Designing a nanobody against a GNAT family acetyltransferase

The target is a GNAT family acetyltransferase from Hyphomicrobiales: MPELRPINAAFDRWDDLLELILQSFAYMDPIIDPPSSAKRLTAPLLKDKAAQELGFVVTDGGKLLGCMFCKPEPDSLYIGKFAVHPQAQGRGIGRQLLMAAEEEARSRGLGNLRLETRIELTGNHRRFAGWGFVRTAEKSHPGFERITFIEMRKRLDG

The starting nanobody, numbered sequentially like the target, is: QVQLVESGGGLVQAGGSLRLSCTASGRTISNFIMAWFRQAPGKERDRVSAINEDGSYTWYHDSVKGRFTISRDNAKNTVYLQMNSLKPEDTAVYYCAASGPDDRDVFGGTTYWGQGTQVTVSS

Structure prediction before any mutation:
């Protein structure tokens, strides 16, 4: 059974975690512009990220199946690097991670979840909307005049 | 679990046109980013064009902009590549790809590939 756990000081599988993130994000490559920043991620950078943020992993039989990194903000919990292994698709791993993010936000008294997703990934917009997220902002990467990503927020009822 | 079958390739003279089709079975393509790649002899597989899940965003390699048009018909589970003003440099095996999360998940994804269809442009 997949287990969700916070990343703690004993965690040392940084290369495996990096591979999970890169494999999980590769599906976007044909359509997004600018390219994913995950392509420049390294195991040391990922370790530094985990030291500064709330990291979570999902494992089954020793295999990393999913992850996310959360940052508390004044009124929301930001969710980033939300990844599910391509071979673990359809097993509810993403749902398990989102439920953990809601629990974490509630335990901190935060009223919202917040995430950002590329404007091109309209399937993801629909999936997040099905989870109760709404589009709350449209944004651009440096150097772009067009909208390149959106903010979505889910209000948590207490 | 997704099978992709390309069709519409063949031999055509330079300046001519072909329309490639890629029909999926096993799952609907409505939640997949669809793309066309090509591989010429001795070359790596190159991205030619892509279209997002609802068709609102497309991408084209600079070498094909203005000549090729990608489109999708989700009701027919099919993606198309209209290739006009063909050049000998367009000669390659063309592959269809479907990328995206499983319908029951929200993140990540895998890529499914077709078997390829040969396009040969004679001068």
């Amino acid at each position: 059974m997949p287990e969700l756990r916070p990343i703690n000081a004993a965690f040392d599988r940084w290369d495996d975690l990096l591979e999970l993130i890169l494999q999980s994000f590769a599906y976007m490559d044909p359509i997004i512009d600018p390219p994913s920043s995950a392509k420049r991620l390294t195991a040391p950078l990922l370790k530094d990220k985990a030291a500064q943020e709330l990291g979570f992993v999902v494992t089954d039989g020793g295999k990393l199946l999913g992850c996310m990194f959360c940052k508390p903000e004044p009124d929301s919990l930001y969710i980033g690097k939300f990844a599910v292994h391509p071979q673990a698709q359809g097993r509810g791993i993403g749902r398990q991670l989102l439920m953990a993010a809601e629990e974490e936000a509630r335990s901190r008294g935060l009223g919202n979840l917040r995430l950002e997703t590329r404007i091109e990934l309209t399937g993801n917009h629909r999936r997040f909307a099905g989870w109760g997220f709404v589009r709350t902002a449209e944004k651009s990467h440096p150097g772009f005049e067009r909208i390149t990503f959106i903010e979505m927020r889910k209000r948590l009822d207490g | 679990q997704v099978q992709l079958v390309e069709s519409g390739g063949g031999l055509v003279q330079a300046g001519g046109s072909l329309r490639l089709s890629c029909t999926a079975s096993g799952r609907t393509i409505s939640n997949f980013i669809m793309a066309w790649f090509r591989q010429a002899p001795g070359k790596e597989r190159d991205r030619v064009s892509a279209i997002n899940e609802d068709g609102s965003y497309t991408w084209y390699h600079d070498s094909v902009k203005g000549r090729f048009t990608i489109s999708r018909d989700n009701a027919k589970n099919t993606v198309y590549l209209q290739m006009n003003s063909l050049k000998p440099e367009d000669t390659a095996v063309y592959y269809c790809a479907a990328s995206g999360p499983d319908d029951r998940d929200v993140f990540g994804g895998t890529t499914y590939w077709g078997q390829g269809t040969q396009v040969t442009v004679s001068s």

Every structure and outcome here is computed, and none has been confirmed by experiment.

Does predicted binding survive the nanobody substitutions p.Ser99Lys and p.Phe107Val intact? No, it weakens sharply. In the starting design these CDR3 residues meet aromatic parts of the target, Ser99 lying against Tyr27 and Phe107 against Phe82 and Phe128. The candidate has no reliable pose. A charge beside one ring, or less bulk against the others, could be responsible.

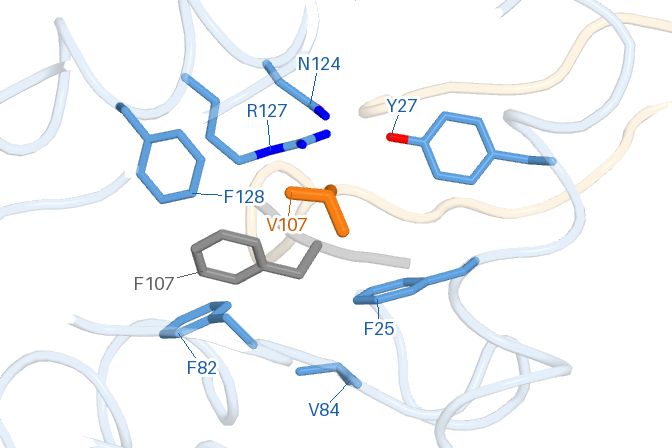
The p.Phe107Val site near target Phe82 and Phe128, with the old side chain gray, the new one orange and target residues blue. The close-ups each come from a single predicted structure, whose polar contacts are dashed; only those that persist from model to model count as bonds in the text.

Do p.Asn31Leu in CDR1 and p.Gly100Asn in CDR3 make the nanobody stick better? No, predicted binding is worse, and the model cannot place the candidate with confidence. Asn31 hydrogen-bonds to the target's Arg126, which a leucine side chain cannot do. Gly100 only grazes target Tyr27, but may have little room to grow.

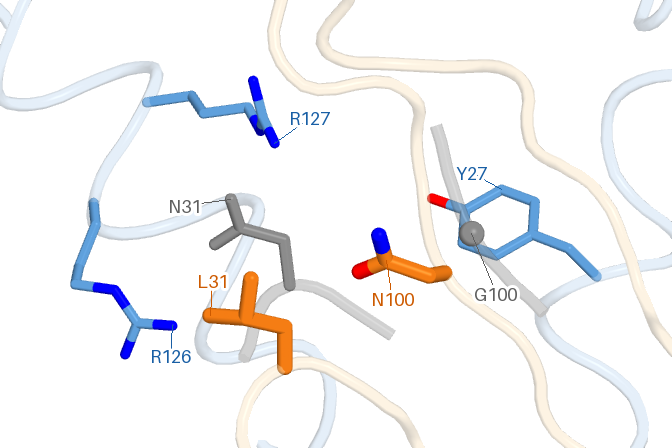
The p.Asn31Leu and p.Gly100Asn sites with target Tyr27, Arg126 and Arg127.

Can a candidate with p.Arg104Ser and p.Val106Gly in CDR3 out-bind the starting design? In the prediction it can, and it becomes the working design. Arg104 rests on the target's Gly90, and Val106 on its Arg127 and Trp131, while their replacements hardly reach the surface. Contacts do not explain the gain, though shedding a positive charge near target arginines might help.

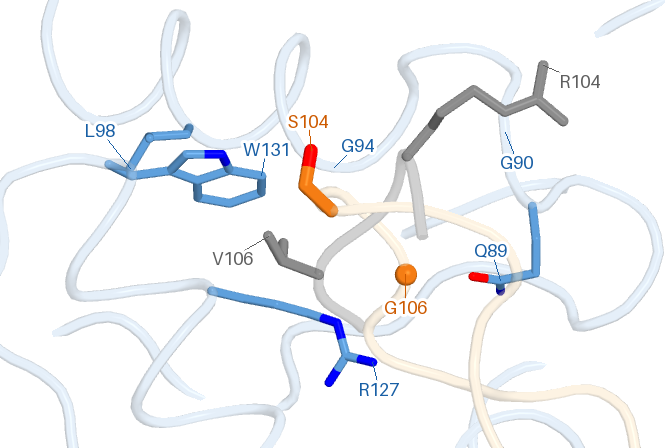
The p.Arg104Ser and p.Val106Gly sites with target Gly90, Arg127 and Trp131.

Would p.Tyr57Phe in CDR2 and p.Ser99Phe in CDR3 compromise the hold on the target? No, the predicted hold tightens, and both are kept. Phe57 retains the tyrosine's contacts with target Ile119 and Glu120 and adds Ile31. Phe99 covers target Pro30 as well as Tyr27. Both rings plausibly suit these largely nonpolar surfaces, though their contributions cannot be separated.

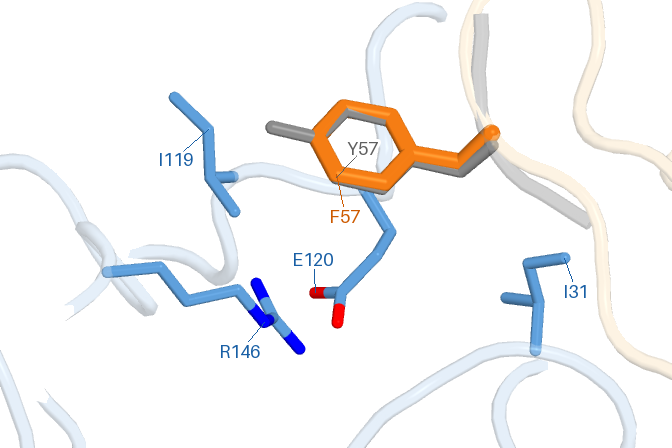
The p.Tyr57Phe site with target Ile31, Ile119 and Glu120.

Does binding come through p.Asn52Asp in CDR2 and p.Gly108Phe in CDR3 unharmed? No, it is predicted to be far weaker, with no dependable pose. Asn52 touches target Ile31 and hydrogen-bonds to the backbone of Glu120, where a negative charge may be unwelcome. Gly108 skims target Ser24, Tyr27 and Gln89, so a ring might crowd that space.

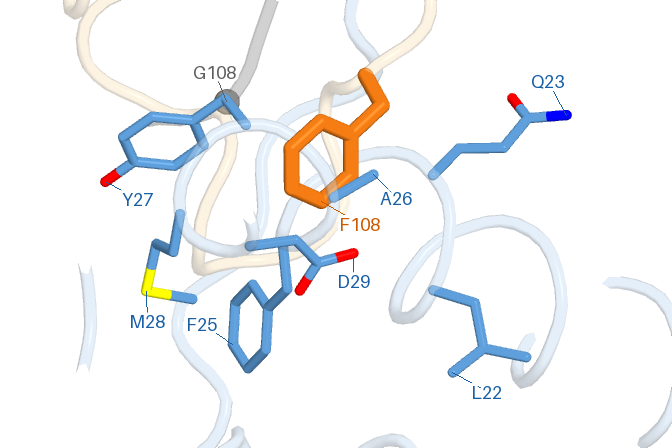
The p.Gly108Phe variant laid onto the earlier design's pose, near target Phe25, Ala26 and Tyr27.

Is the nanobody any stickier with p.Glu53Asp and p.Ser56Ala in CDR2? No, modelled binding gets worse. Asp53 keeps the hydrogen bond to target Thr122 and adds one to the Gly123 backbone, plus a salt bridge with Arg126. However, Ala56 loses the serine's faint contact with Thr122, and the binder's Asp54 stops resting on that residue. These losses may outweigh the new bonds.

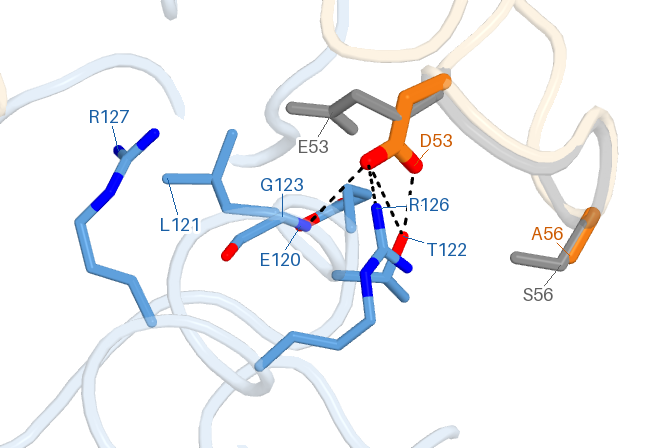
The p.Glu53Asp and p.Ser56Ala sites with target Thr122, Gly123 and Arg126.

Can p.Pro101Gly, p.Asp102Pro and p.Thr111Ile, all in CDR3, beat the working design? Yes, predicted binding improves, and all three carry forward. Gly101 gives up most of the proline's contact with target Arg127. Pro102 and Ile111, replacing residues without steady contacts, just brush target Arg127 and Ala26 respectively. The binder's Asp105 gains a hydrogen bond to the target's Gly90 backbone, suggesting that the benefit lies in reshaping the loop.

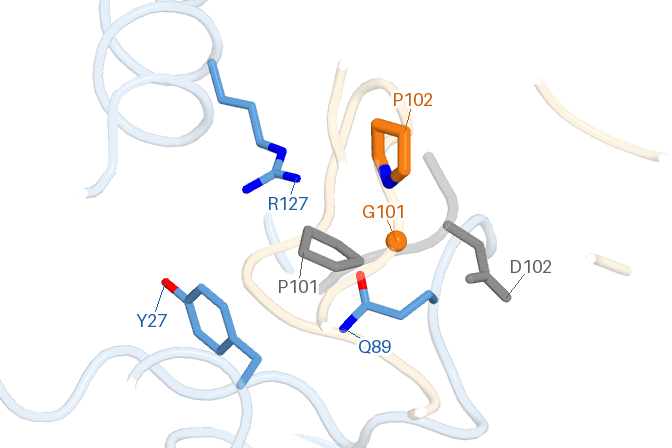
The p.Pro101Gly and p.Asp102Pro sites with target Tyr27, Gln89 and Arg127.

Are p.Glu53Gly and p.Gly101Val likely to loosen the hold? Yes, the computed hold is weaker. Val101 restores packing against target Arg127, but Gly53 forfeits hydrogen bonds to target Thr122 and Gly123, and the binder's Asn52 leaves target Ile31. New CDR3 contacts apparently fail to make up for the CDR2 losses.

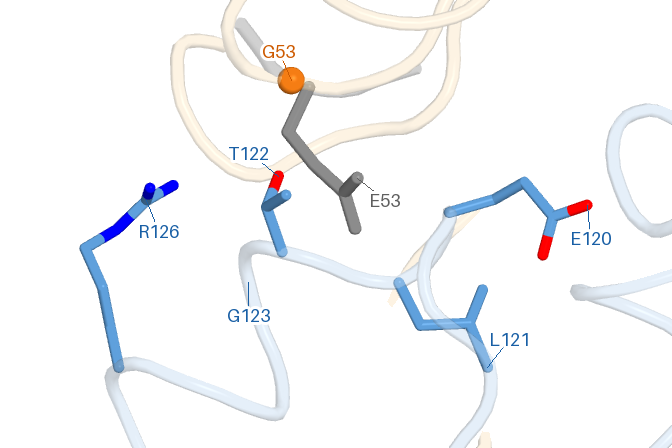
The p.Glu53Gly site with target Thr122, Gly123 and Arg126.

Does binding hold up under p.Phe99Leu and p.Thr110Tyr in CDR3? No, the prediction weakens. Tyr110 settles against target Pro86 and Gln87, which threonine only skims. Leu99 keeps target Pro30 but loses Tyr27, and the binder's Phe57 slips off target Ile31. The ring at 99 may be worth more than the added contact at 110.

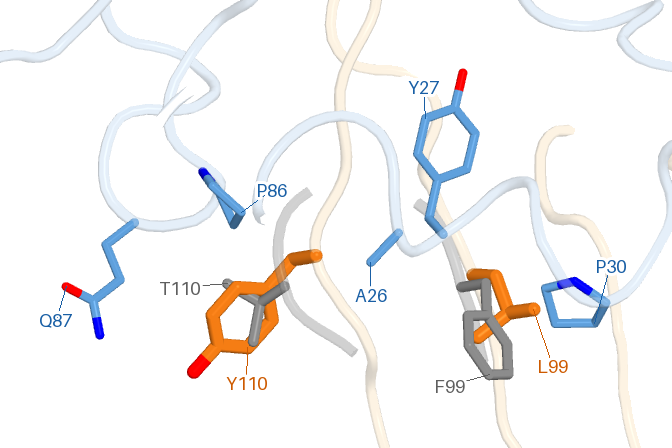
The p.Phe99Leu and p.Thr110Tyr sites with target Tyr27, Pro30, Pro86 and Gln87.

Do p.Ile33Trp in CDR1 and p.Thr58Asp in CDR2 help the nanobody stick? No, predicted binding falls steeply, and no trustworthy pose emerges. Ile33 nestles against target Tyr27, Pro30 and Ile31, where tryptophan may be too large. The aspartate also puts a charge where Thr58 lightly touches the target's nonpolar Ile31.

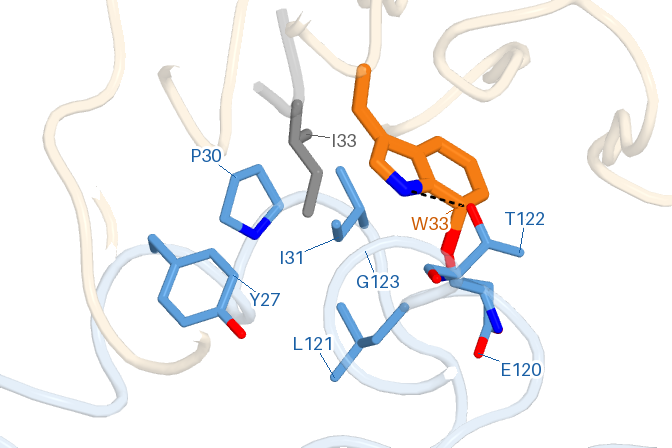
The p.Ile33Trp site with target Tyr27, Pro30 and Ile31.

Can p.Glu53Asp, paired with p.Asp103Gly in CDR3, outdo the working design? Yes, predicted binding improves, and both are adopted. Asp53 keeps the hydrogen bonds to target Thr122 and Gly123 and again forms the Arg126 salt bridge. Gly103 trades packing on target Gln89 for a backbone hydrogen bond to Arg127, while the binder's Phe57 loses target Ile31. Since p.Glu53Asp fared worse alongside p.Ser56Ala, its partner or the reshaped CDR3 probably matters.

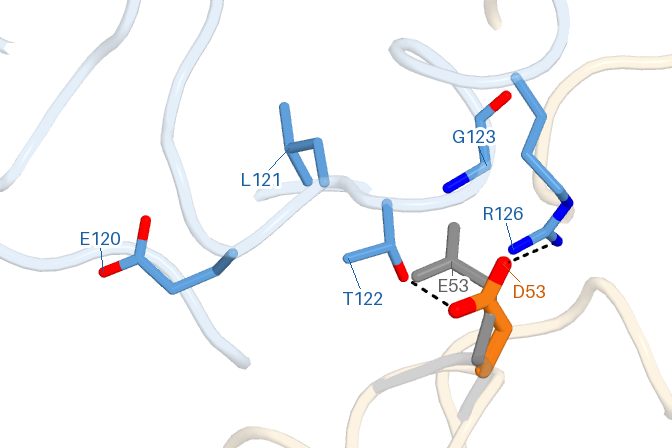
The p.Glu53Asp site with target Thr122, Gly123 and Arg126.

Would p.Phe57Met, p.Gly100Gln and p.Phe107Trp undermine the hold? Yes, the modelled hold is much weaker. Met57 and Gln100 touch the same target residues as their predecessors. Trp107 keeps target Phe82 and Phe128 and bonds to Gln89 through its backbone, but loses Asn124 and Arg127. The binder's Ile33 and Pro102 also lose target Pro30 and Gly123 respectively, hinting that extra bulk shifts the fit.

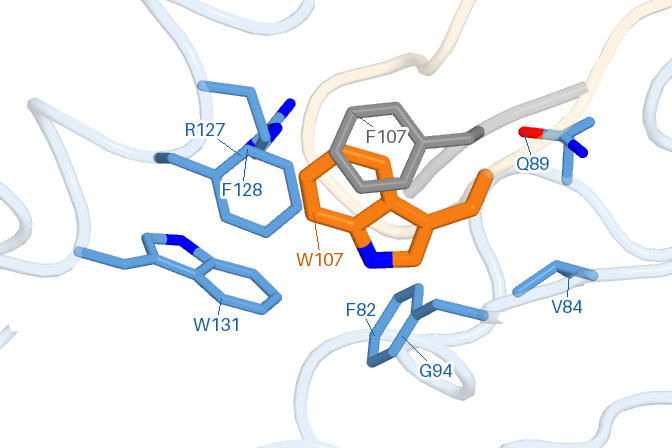
The p.Phe107Trp site with target Phe82, Gln89, Arg127 and Phe128.

Is binding preserved with p.Trp59Tyr in CDR2 and p.Gly108Gln in CDR3? No, it is expected to weaken. Either ring at 59 only grazes target Pro30 and Ile31. Gln108 reaches target Ser24 and Tyr27 but gives up the glycine's backbone hydrogen bond to Gln89, and the binder's Pro102 leaves target Gly123. A side chain at 108 may disturb the loop's seating.

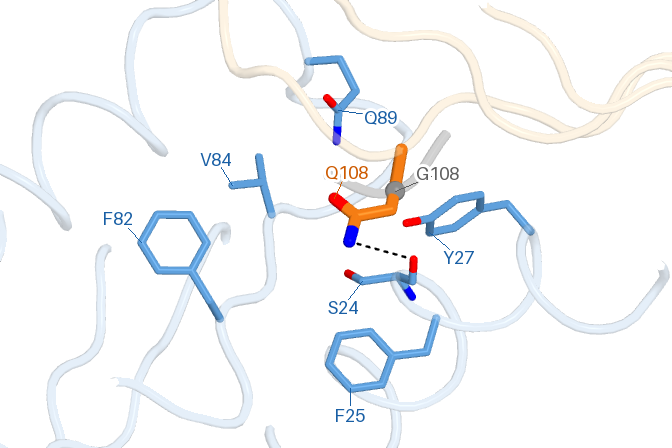
The p.Gly108Gln site with target Ser24, Tyr27 and Gln89.

Does the nanobody grip better with p.Asp105Asn and p.Gly108Ile in CDR3? No, predicted binding is far worse. In the working design, Asp105 hydrogen-bonds to the backbone of target Gly90, Arg91, Gly92 and Gly94, where a loop enters a helix. Asn105 merely grazes target Gln89, while Ile108 packs against it without the glycine's hydrogen bond. Backbone amides at the start of a helix often welcome a negative charge, which asparagine lacks, though the isoleucine may share the blame.

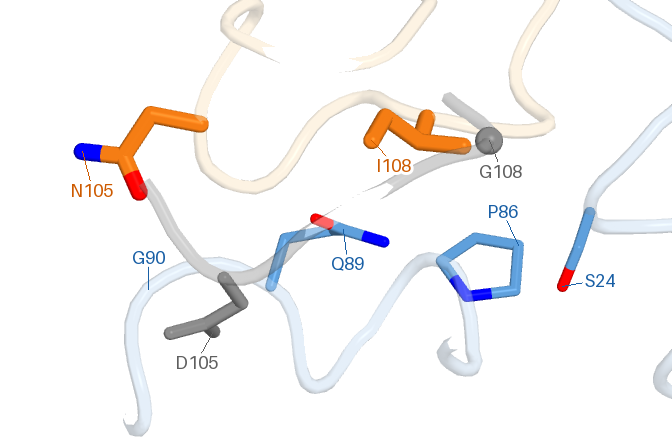
The p.Asp105Asn and p.Gly108Ile sites with target Gln89 and Gly90, the old binder laid onto the new pose.

Can p.Phe57Tyr with p.Phe99Leu surpass the working design? No, it falls short in the prediction. Tyr57 still meets target Ile119 and Glu120, and this time Leu99 keeps both Tyr27 and Pro30, so the direct contacts explain little. Elsewhere, the binder's Ile33 loses target Pro30 and its Pro102 loses Gly123.

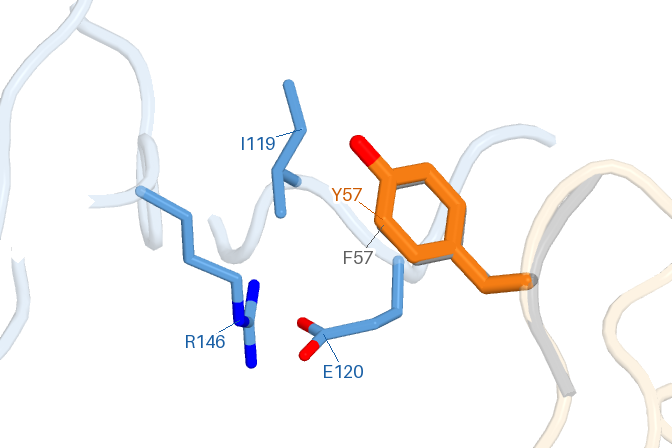
The p.Phe57Tyr site with target Ile119, Glu120 and Arg146.

Would p.Asp53His and p.Gly100Tyr put the hold at risk? Yes, the predicted loss is large. His53 lies against target Leu121 and keeps the Gly123 hydrogen bond, but loses the Thr122 bond and the Arg126 salt bridge. Tyr100, like glycine, scarcely touches target Tyr27. Removing the acid beside an arginine is a plausible cost, as is adding bulk within CDR3.

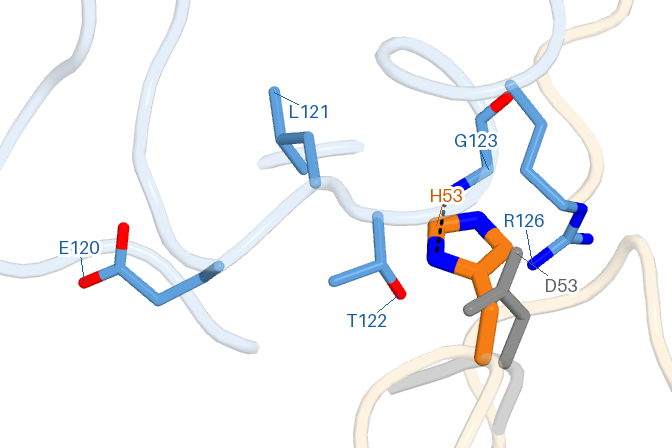
The p.Asp53His site with target Leu121, Thr122, Gly123 and Arg126.

Does binding withstand p.Phe99Ile and p.Asp105Gly? No, computed binding drops sharply. Ile99 still contacts target Tyr27 and Pro30, but Gly105 makes no lasting contact, abandoning the whole network from target Gln89 to Gly94. The binder's Gly103 also loses its bond to target Arg127. This strengthens the case for Asp105 as an anchor without isolating it.

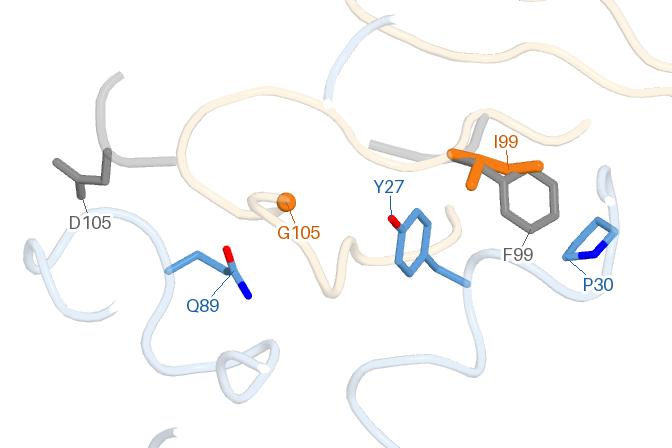
The p.Phe99Ile and p.Asp105Gly sites with target Tyr27, Pro30 and Gln89, the old binder laid onto the new pose.

Do p.Phe57Ala in CDR2 and p.Gly109Trp in CDR3 improve attachment? No, it is predicted to be much worse. Ala57 keeps target Glu120 but no longer reaches Ile119. Trp109 spreads over target Gln23, Ser24, Ala26, Tyr27 and Pro86, where glycine makes only glancing contact, yet the binder's Ile33 and Pro102 lose target Pro30 and Gly123. The broader footprint may come at the expense of fit.

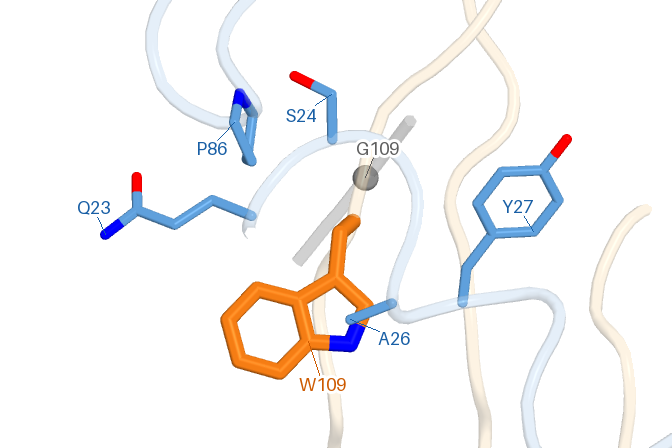
The p.Gly109Trp site with target Gln23, Ser24, Ala26, Tyr27 and Pro86.

The best design overall carries p.Glu53Asp, p.Tyr57Phe, p.Ser99Phe, p.Pro101Gly, p.Asp102Pro, p.Asp103Gly, p.Arg104Ser, p.Val106Gly and p.Thr111Ile. Its interface is modelled with confidence, and it is predicted to bind far better than the start.

Its sequence is: QVQLVESGGGLVQAGGSLRLSCTASGRTISNFIMAWFRQAPGKERDRVSAINDDGSFTWYHDSVKGRFTISRDNAKNTVYLQMNSLKPEDTAVYYCAAFGGPGSDGFGGTIYWGQGTQVTVSS

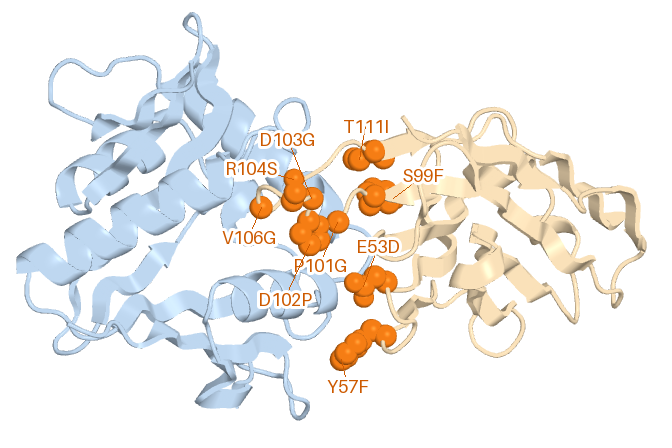
The final complex, with the target pale blue, the binder pale orange and side chains that differ from the start as orange spheres.

The predictions favor a binder with well-fitted nonpolar side chains and well-placed acids, although substitutions were always tested in combination. Binder Ile33 and Phe99 cover the target's Tyr27 and Pro30, Phe57 meets its Ile119 and Glu120, and Phe107 sits against its Phe82 and Phe128. Binder Asp105 engages the target backbone from Gly90 to Gly94, while Asp53 pairs with target Thr122, Gly123 and Arg126, supported by the neutral Asn52 bonding to target Glu120.

The predictions also favor a glycine-rich CDR3, with binder Gly103 and Gly108 offering backbone hydrogen bonds to target Arg127 and Gln89. They argue against removing the acids at binder positions 53 and 105, replacing the phenylalanines at 57, 99 and 107, or adding bulk at 33, 100, 108 and 109, even when a larger side chain touches more of the target.